# Sequence Changes and Predicted Binding in a Nanobody Against a NIPSNAP Domain-Containing Protein

The target is a NIPSNAP domain-containing protein from a Chloroflexota bacterium; the sequence shown may be one domain of it. The binder is a nanobody of 120 residues, numbered sequentially along the chain.

Target sequence: MPMFRRVLTGRVAPGKHGEFLRAVEEALDYQSARGIEARFSVWDAITGQASTVEIVAEFEDLRELEQFEELAAQDQEFAKLRRAVREAMVFDSAVINIYRNLV

Starting binder sequence: QVQLQESGGGSVQAGGSLRLSCVASGSIDSIRIRDWYRQAPGKQRELVAGISRFGYTRYGDFVKGRFTISRDNAKNTVYLQMDSLKPEDTAVYYCAARLGFRFRGEADYWGHGTQVTVSS

Here is the predicted structure of the unmutated complex.
């Protein structure tokens, strides 16, 4: 059964860990209120480059992924909330990859 | 670990209004979303409204602006204002709480439900 993962990886800016967590929690709450069905998790790296984080969204199928992408493209409040997350991160450190489950 | 207690149900004529309340107690700091669901006899439980910790709201399609969810954080209470009630709104209304960022499946905690009956 295919499952998709959208992974944002980046680094939290020095001194902004509290701001980052607050911004992420608010963005996740907003997505829930808009009916996005993805499962979300946020990870802090314990090895490798310092302050590295991952924001993970898991989707059951393409329909769920497309619903998320539509919100991301069209919703101004979500855009503001995502900007707040990026403002707590090291400039230009965030990379987004979307994976399809192979097994 | 979380207890939810509904109140405010009752009987009303079509076109009338009711306000439901749901107070939460216990480990309330862990609650991210408070929802109202309803279930009529023989039907599946359906989302009526939800409100997040930060105040973002969502509504079932059938609501069409007739119901409003709100909260009072000082009292740990969520309200559902139901206006322009119709006989098809007759159901048991349940308060529910979600602890995590996972939104599939059932809520983590449920209240006992309160009956709303709308007569024509």
């Amino acid at each position: 059964m295919p499952m998709f993962r959208r992974v944002l990886t980046g680094r939290v800016a020095p001194g902004k860990h509290g701001e980052f967590l607050r911004a992420v929690e608010e963005a996740l709450d907003y997505q829930s209120a808009r009916g996005i069905e993805a499962r979300f998790s946020v990870w802090d790296a314990i090895t490798g480059q310092a302050s590295t984080v991952e924001i993970v969204a898991e989707f059951e199928d393409l329909r769920e992924l497309e619903q998320f992408e539509e919100l991301a493209a069209q919703d101004q409040e979500f855009a503001k909330l995502r900007r707040a997350v990026r403002e707590a991160m090291v400039f230009d450190s965030a990379v987004i990859n979307i994976y399809r489950n192979l097994v | 670990q979380v207890q939810l207690q509904e109140s405010g149900g009752g009987s009303v004529q079509a076109g009338g209004s009711l306000r439901l309340s749901c107070v939460a107690s216990g480990s309330i700091d862990s609650i991210r979303i408070r929802d109202w669901y309803r279930q009529a006899p023989g039907k599946q439980r359906e989302l009526v409204a939800g409100i997040s910790r930060f105040g973002y709201t969502r509504y079932g399609d059938f609501v069409k602006g007739r119901f409003t969810i709100s909260r009072d954080n000082a009292k740990n209470t969520v309200y559902l204002q139901m206006d322009s009630l119709k006989p098809e709104d007759t159901a048991v209304y349940y308060c529910a709480a979600r602890l995590g960022f996972r939104f599939r499946g059932e809520a983590d905690y449920w209240g006992h439900g309160t009956q709303v009956t709308v007569s024509s």

The modelled site centers on an acidic helical stretch of the target, with E25, E26 and D29 beside L28, Y30, S32 and A33. Strand residues R39, F40 and E58 extend it, as do loop residue E60 and helix residues E64 and E77.

In the starting binder, CDR1 residue R32 forms a salt bridge with the target's E25. In CDR2, S52, F54, Y56 and R58 lie along the helix. In CDR3, F101 and F103 supply aromatic surface, R102 sits against the target's R39, and R104 reaches E58, E60 and E64.

All structures and binding changes here are computed, not measured in a laboratory, and whether any of these designs really binds is unknown. Each trial is compared with the template, the best design so far.

## 1. Trial 1: I33Y and F54I

The binder swaps are I33Y in CDR1 and F54I in CDR2. Against the template, the pair is predicted to be far worse, so the template stays as it is. Before the change, I33 makes only marginal contact with the target's S32, while F54 lies against E25, E26 and D29. The variant's modelled pose is too uncertain to read new contacts. Losing the aromatic ring at 54 may contribute, but the two swaps cannot be separated.

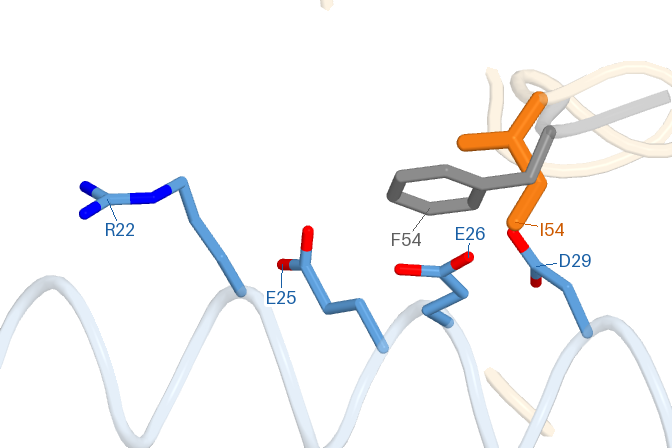
Close-up of F54I near target residues R22, E25, E26 and D29, with the old side chain gray, the new one orange and the target's residues blue. The close-ups each come from a single predicted structure, whose polar contacts are dashed; the text follows the consensus of the predictions, so the two can differ.

## 2. Trial 2: S52H and R104S

The swaps are S52H in CDR2 and R104S in CDR3. Applied to this binder, they are predicted to be strongly detrimental to binding the target, and the template is kept. S52 sits against the target's D29. R104 forms salt bridges with E60 and E64, and its side chain hydrogen-bonds to the backbone of E58. No dependable pose emerges for the variant. Serine cannot supply arginine's positive charge, a likely part of the loss, though S52H changes at the same time.

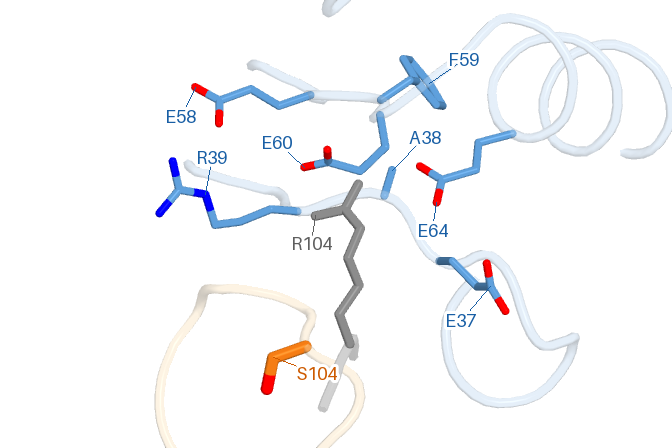
Close-up of R104S, laid onto the earlier design's pose, near target residues E37, A38, R39, E58, F59, E60 and E64.

## 3. Trial 3: R32Y

The swap is R32Y in CDR1. In terms of predicted binding, it is a step backward from the template, which is retained. R32 forms a salt bridge with the target's E25. The model does not place the variant reliably, so the contacts of Y32 remain unknown. The likely reason for the loss is charge: tyrosine is neutral and cannot form that salt bridge with the acidic helix.

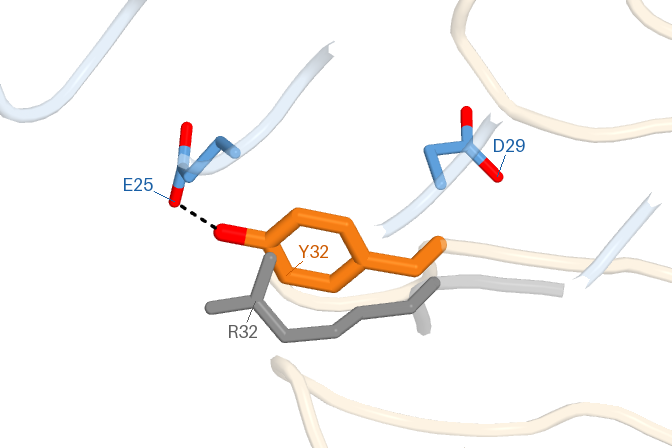
Close-up of R32Y near target residues E25 and D29.

## 4. Trial 4: Y56M

The swap is Y56M in CDR2. After it, the binder is expected to show a large loss in affinity relative to the template, which stays in place. Y56 hydrogen-bonds to the target's E26 and E77 and lies against E26, D29 and Y30. The variant's pose cannot be trusted, so its contacts are not described. Methionine has bulk but neither an aromatic ring nor a hydroxyl, which plausibly accounts for the loss.

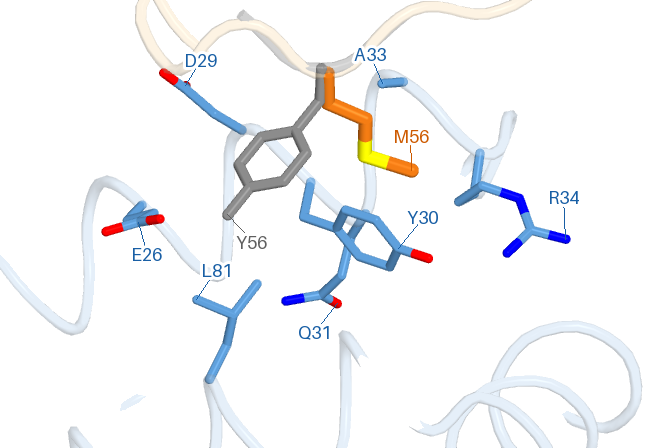
Close-up of Y56M, laid onto the earlier design's pose, near target residues E26, D29, Y30, Q31, A33, R34 and L81.

## 5. Trial 5: R104L

The swap is R104L in CDR3. With it in the binder, predicted affinity for the target falls, and the template does not change. R104 pairs with the acidic side chains of the target's E60 and E64 and hydrogen-bonds to the backbone of E58. The model gives no reliable position for the variant. Leucine is hydrophobic and uncharged, so it probably suits this acidic part of the target poorly.

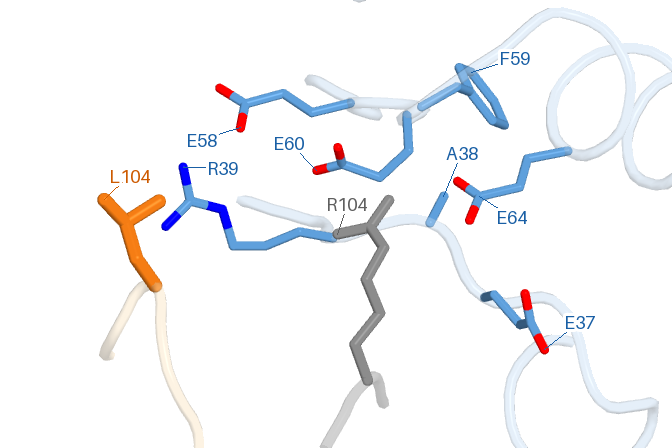
Close-up of R104L, laid onto the earlier design's pose, near target residues E37, A38, R39, E58, F59, E60 and E64.

## 6. Trial 6: I33R and F54H

The swaps are I33R in CDR1 and F54H in CDR2. Following them, this binder is predicted to bind the target much more tightly, and the double variant becomes the new template. I33 has only slight contact with the target's S32; R33 hydrogen-bonds to S32 and lies against it. H54 keeps F54's contacts with E25, E26 and D29 and adds two hydrogen bonds to D29, one from its side chain and one from its backbone. Elsewhere, R58 gains contact with G35 and F103 with L28. The added polar contacts probably help, but the trial does not show how much each swap contributes.

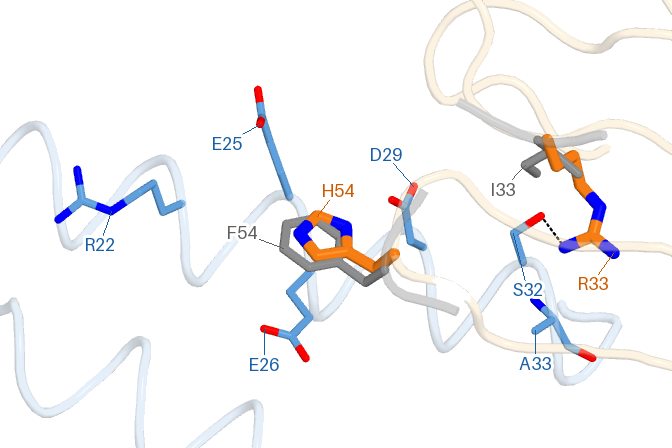
Close-up of F54H and I33R near target residues R22, E25, E26, D29, S32 and A33.

## 7. Trial 7: F101H

The swap is F101H in CDR3. Against the template, it is predicted to be far worse, so it is not carried forward. F101 lies against the target's E25, L28 and F40 and pairs backbone to backbone with F40. H101 keeps only the contact with L28. Also lost are R32's salt bridge with D29, R33's packing against S32 and H54's backbone hydrogen bond to D29. A likely reason is that histidine's smaller, more polar ring is a poorer partner for L28 and F40.

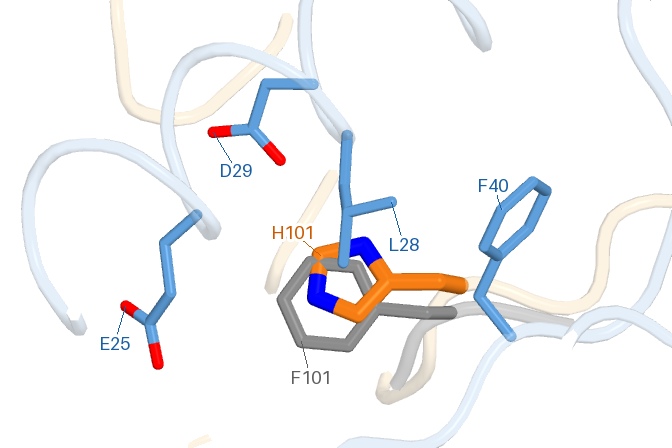
Close-up of F101H near target residues E25, L28, D29 and F40.

## 8. Trial 8: R104K

The swap is R104K in CDR3. Applied to this binder, it is predicted to be neutral for binding the target, and the template is kept. R104 contacts the target's A38 and E60, hydrogen-bonds to the backbone of E58 and forms salt bridges with E60 and E64. K104 keeps both salt bridges and the contact with E60, exchanges A38 for E37, and loses the hydrogen bond to E58. Retaining the positive charge probably explains the parity.

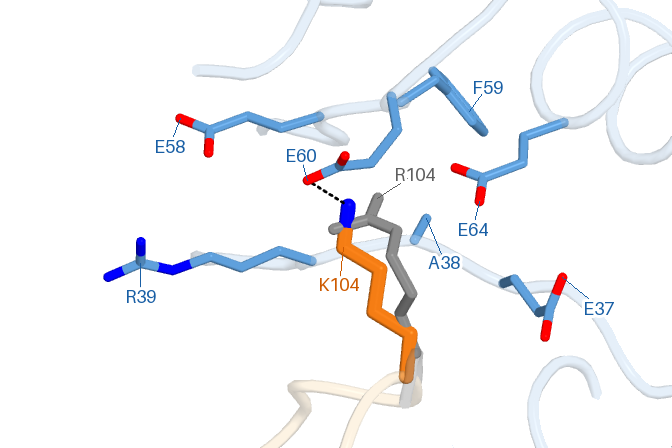
Close-up of R104K near target residues E37, A38, R39, E58, F59, E60 and E64.

## 9. Trial 9: H54Y

The swap is H54Y in CDR2. In terms of predicted binding, it is a large step backward from the template, which remains in use. Y54 still lies against the target's E25, E26 and D29 and gains a hydrogen bond to E25, but both of H54's hydrogen bonds to D29 disappear. Contacts are also lost between R33 and S32, between F103 and L28, and between the backbones of F101 and F40, while R104 gains a hydrogen bond to the backbone of E37. The new bond to E25 apparently does not offset these losses.

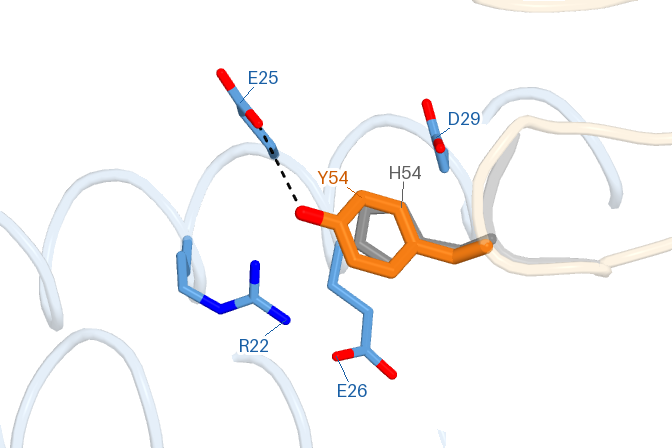
Close-up of H54Y near target residues R22, E25, E26 and D29.

## 10. Trial 10: R102T

The swap is R102T in CDR3. After it, the binder is expected to show a gain in affinity over the template, and the variant takes its place. Both R102 and T102 lie against the target's R39, and the only listed loss is R33's packing against S32. The contacts alone therefore do not explain the gain. One inference is that threonine relieves the repulsion between two positively charged arginines.

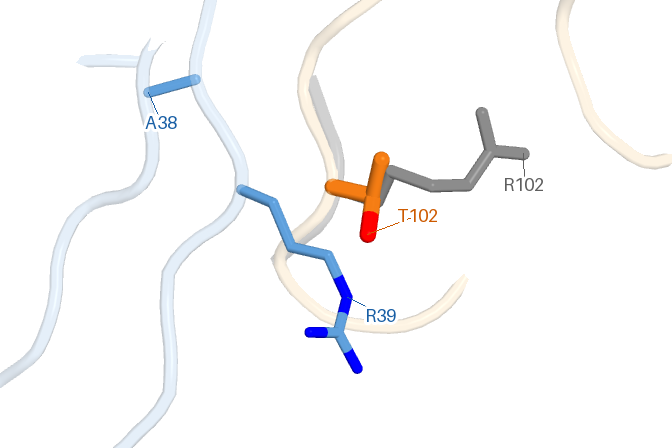
Close-up of R102T near target residues A38 and R39.

## 11. Trial 11: Y56Q

The swap is Y56Q in CDR2. With it in the binder, predicted affinity for the target falls sharply, and the template is unchanged. In the current template, Y56 hydrogen-bonds to the target's E26 and lies against E26, D29 and Y30. The variant yields no pose firm enough to interpret. Glutamine is polar but has no aromatic ring, so polarity alone does not seem to replace tyrosine here.

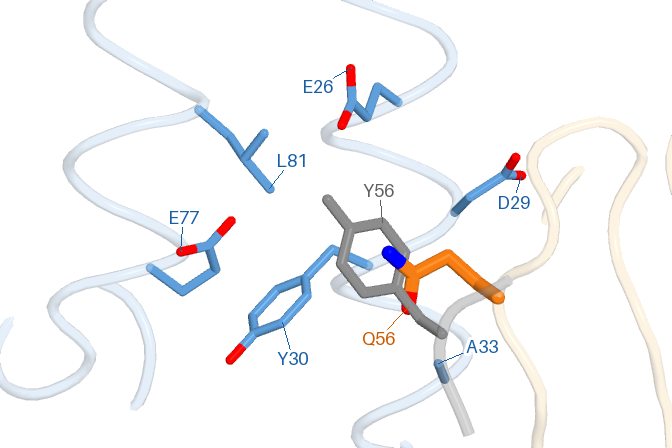
Close-up of Y56Q near target residues E26, D29, Y30, A33, E77 and L81.

## 12. Trial 12: S52N and T57W

The swaps are S52N and T57W, both in CDR2. Following them, this binder is predicted to bind the target much less tightly, and the template stands. N52 keeps S52's contact with the target's D29 and adds a side-chain hydrogen bond to the D29 backbone. Residue 57 has only slight contact with A33, before and after. In CDR3, F101 loses its packing and backbone pairing with F40, F103 loses L28, and R104 gains a hydrogen bond to the backbone of E37. The lost aromatic contacts fit the outcome, but the trial does not show which swap causes them.

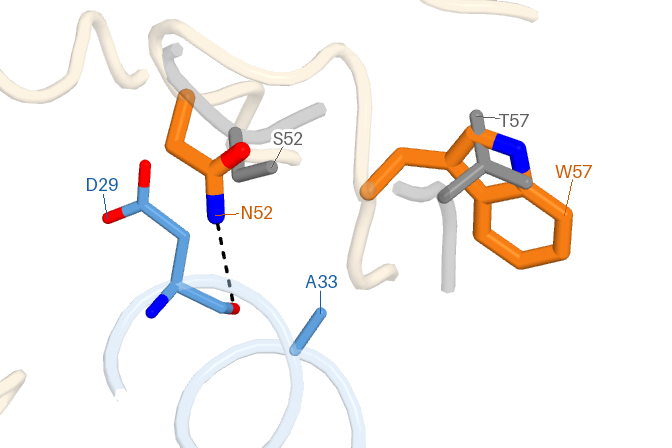
Close-up of S52N and T57W near target residues D29 and A33.

## 13. Trial 13: H54D

The swap is H54D in CDR2. Against the template, it is predicted to be worse, so the template remains. H54 lies against the target's E25, E26 and D29 and makes two hydrogen bonds to D29. D54 keeps only the contact with E26 and sits close to D29, while R32 gains contact with E25. Repulsion between negative charges is the likely reason for the loss.

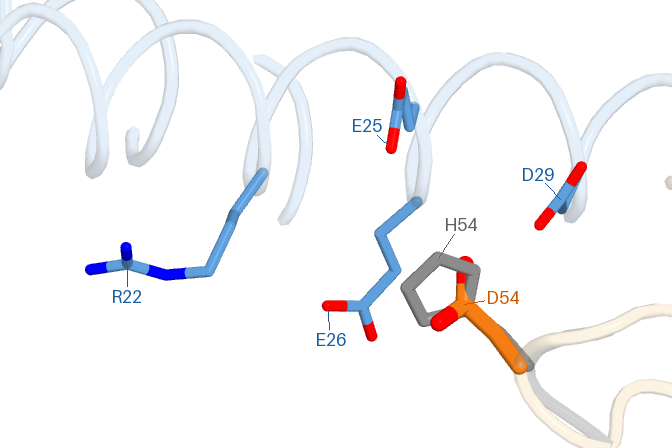
Close-up of H54D near target residues R22, E25, E26 and D29.

## 14. Trial 14: S52Y

The swap is S52Y in CDR2. Applied to this binder, it is predicted to be strongly detrimental to binding the target, and the template does not change. S52 is a small residue resting against the target's D29. The variant's placement is too uncertain to show what Y52 touches. Tyrosine is much larger than serine, so crowding is a plausible reason, though the model does not establish it.

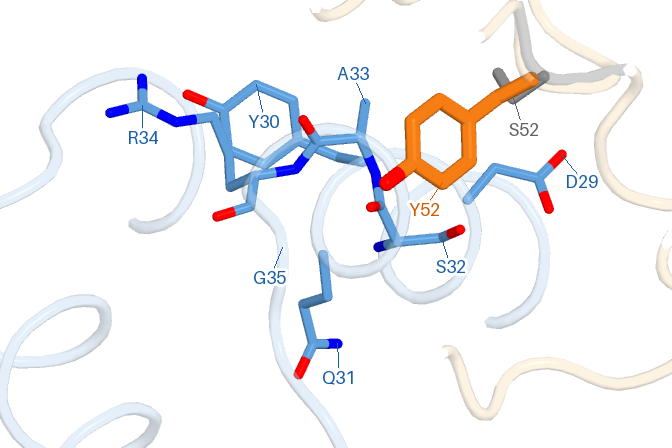
Close-up of S52Y, laid onto the earlier design's pose, near target residues D29, Y30, Q31, S32, A33, R34 and G35.

## 15. Trial 15: F103M

The swap is F103M in CDR3. In terms of predicted binding, it is a large step backward from the template, which is retained. F103 lies against the target's L28, S32 and F40 and pairs backbone to backbone with A38. M103 has only slight contact with S32 and E37. F101 also loses its packing and backbone pairing with F40, and R104 trades its hydrogen bond to the E58 backbone for one to the E37 backbone. Methionine, though hydrophobic, probably cannot replace the aromatic ring.

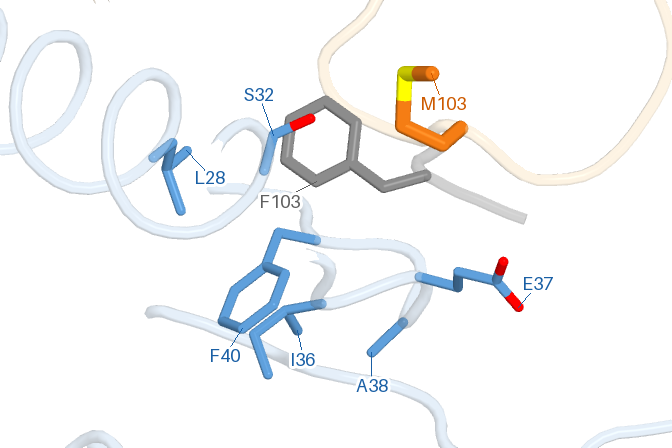
Close-up of F103M near target residues L28, S32, I36, E37, A38 and F40.

## 16. Trial 16: R32K and R33E

The swaps are R32K and R33E, both in CDR1. After them, the binder is expected to show a large loss in affinity relative to the template, which is kept. R32 forms a salt bridge with the target's D29, whereas K32 finds no lasting partner. R33 hydrogen-bonds to the side chain and backbone of S32, whereas E33 has only slight contact there. R53 gains a salt bridge with E25 and R104 a hydrogen bond to the E37 backbone, but F101 loses F40 and F103 loses L28. Adding a negative charge near an acidic helix may hurt, but the two swaps cannot be separated.

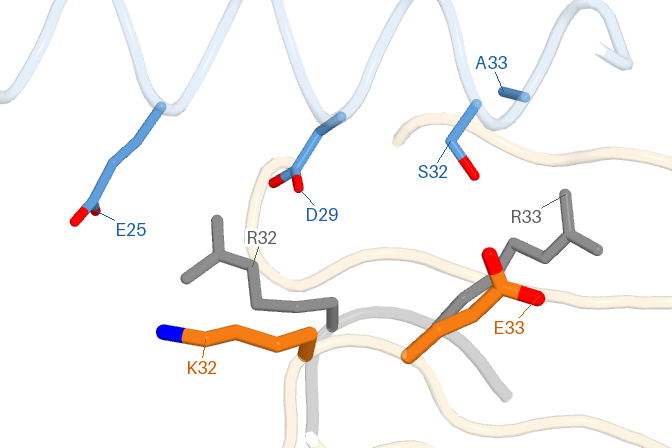
Close-up of R33E and R32K near target residues E25, D29, S32 and A33.

## 17. Trial 17: R58N

The swap is R58N in CDR2. With it in the binder, predicted affinity for the target rises, and the variant becomes the template. R58 lies against the target's A33 and G35; the shorter N58 keeps A33 and loses G35. No new contact accounts for the gain, so its cause remains open.

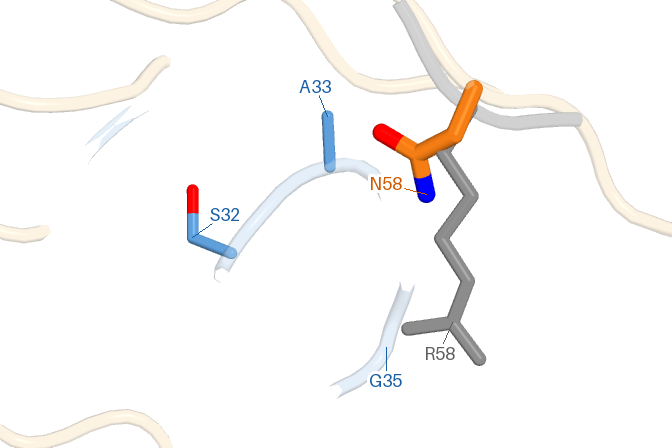
Close-up of R58N near target residues S32, A33 and G35.

## 18. Trial 18: F101Y

The swap is F101Y in CDR3. Following it, this binder is predicted to bind the target about as tightly as the template, which is kept. Y101 retains F101's contacts with the target's L28 and F40 and the backbone pairing with F40, but loses E25. R32 also loses its salt bridge with E25. Keeping a large aromatic ring probably explains why the swap is tolerated.

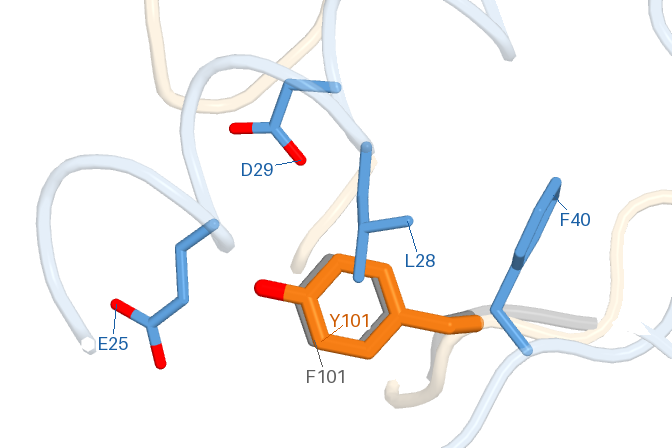
Close-up of F101Y near target residues E25, L28, D29 and F40.

## 19. Trial 19: R33Y

The swap is R33Y in CDR1. Against the template, it is predicted to be far worse, and the template stays. R33 hydrogen-bonds to the target's S32; Y33 lies against S32 without that bond. R32 gains contact with E25, and F103 shifts toward P2 and E37, losing L28 and S32. T102 also loses R39. The tyrosine ring apparently does not make up for the lost hydrogen bond and CDR3 contacts.

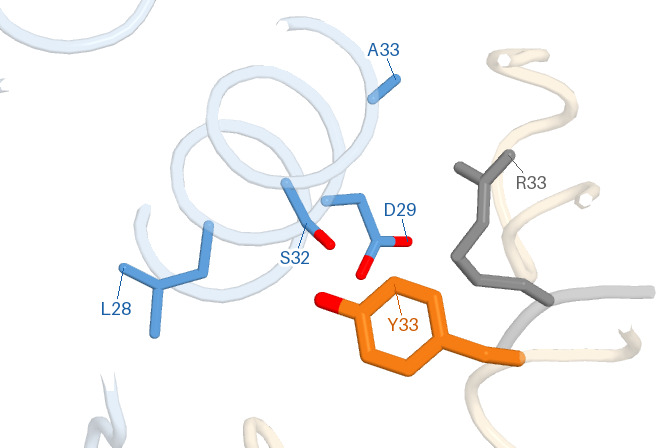
Close-up of R33Y near target residues L28, D29, S32 and A33.

## Final design

The overall best is the template from trial 17, which carries I33R, F54H, R58N and R102T. It is predicted to bind far more tightly than the starting design.

Final binder sequence: QVQLQESGGGSVQAGGSLRLSCVASGSIDSIRRRDWYRQAPGKQRELVAGISRHGYTNYGDFVKGRFTISRDNAKNTVYLQMDSLKPEDTAVYYCAARLGFTFRGEADYWGHGTQVTVSS

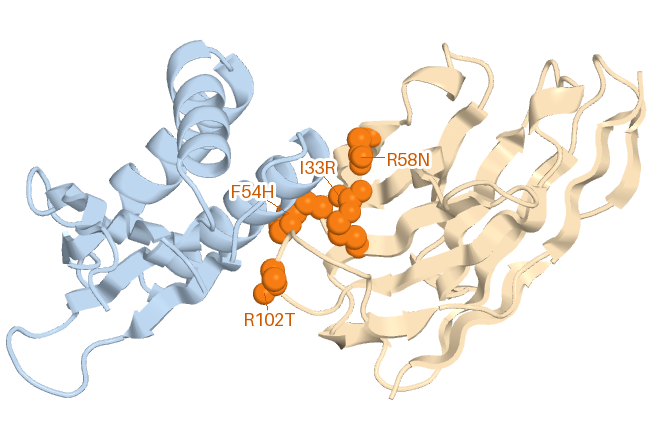
The whole final complex, with the target pale blue, the binder pale orange and the side chains that differ from the start shown as orange spheres.

## What this target favors in a binder

The predictions favor positive charge and hydrogen bonding opposite the target's acidic helix. Arginine at 32 pairs with E25 and D29; tyrosine is worse there, and lysine fails only alongside a second swap. Arginine at 33 bonds to S32, and tyrosine is a poor substitute. At 54, histidine engages D29, while tyrosine and aspartate both lose ground.

Position 56 favors tyrosine, since neither methionine nor glutamine replaces it. Position 52 favors a small serine: tyrosine fails alone, while histidine and asparagine fail only in combinations.

In CDR3, 101 favors a large aromatic residue, phenylalanine or tyrosine, against L28 and F40. Phenylalanine is also favored at 103, where methionine loses most contacts. Position 104 needs a positive charge for E60 and E64, and arginine and lysine serve about equally.

Some positions favor less. Threonine at 102 is predicted to be better than arginine beside the target's R39, and asparagine at 58 better than arginine, for reasons the contacts leave unclear. The main things to avoid are negative charge facing the acidic helix, loss of charge at 32 or 104, and loss of the aromatic rings at 56, 101 and 103.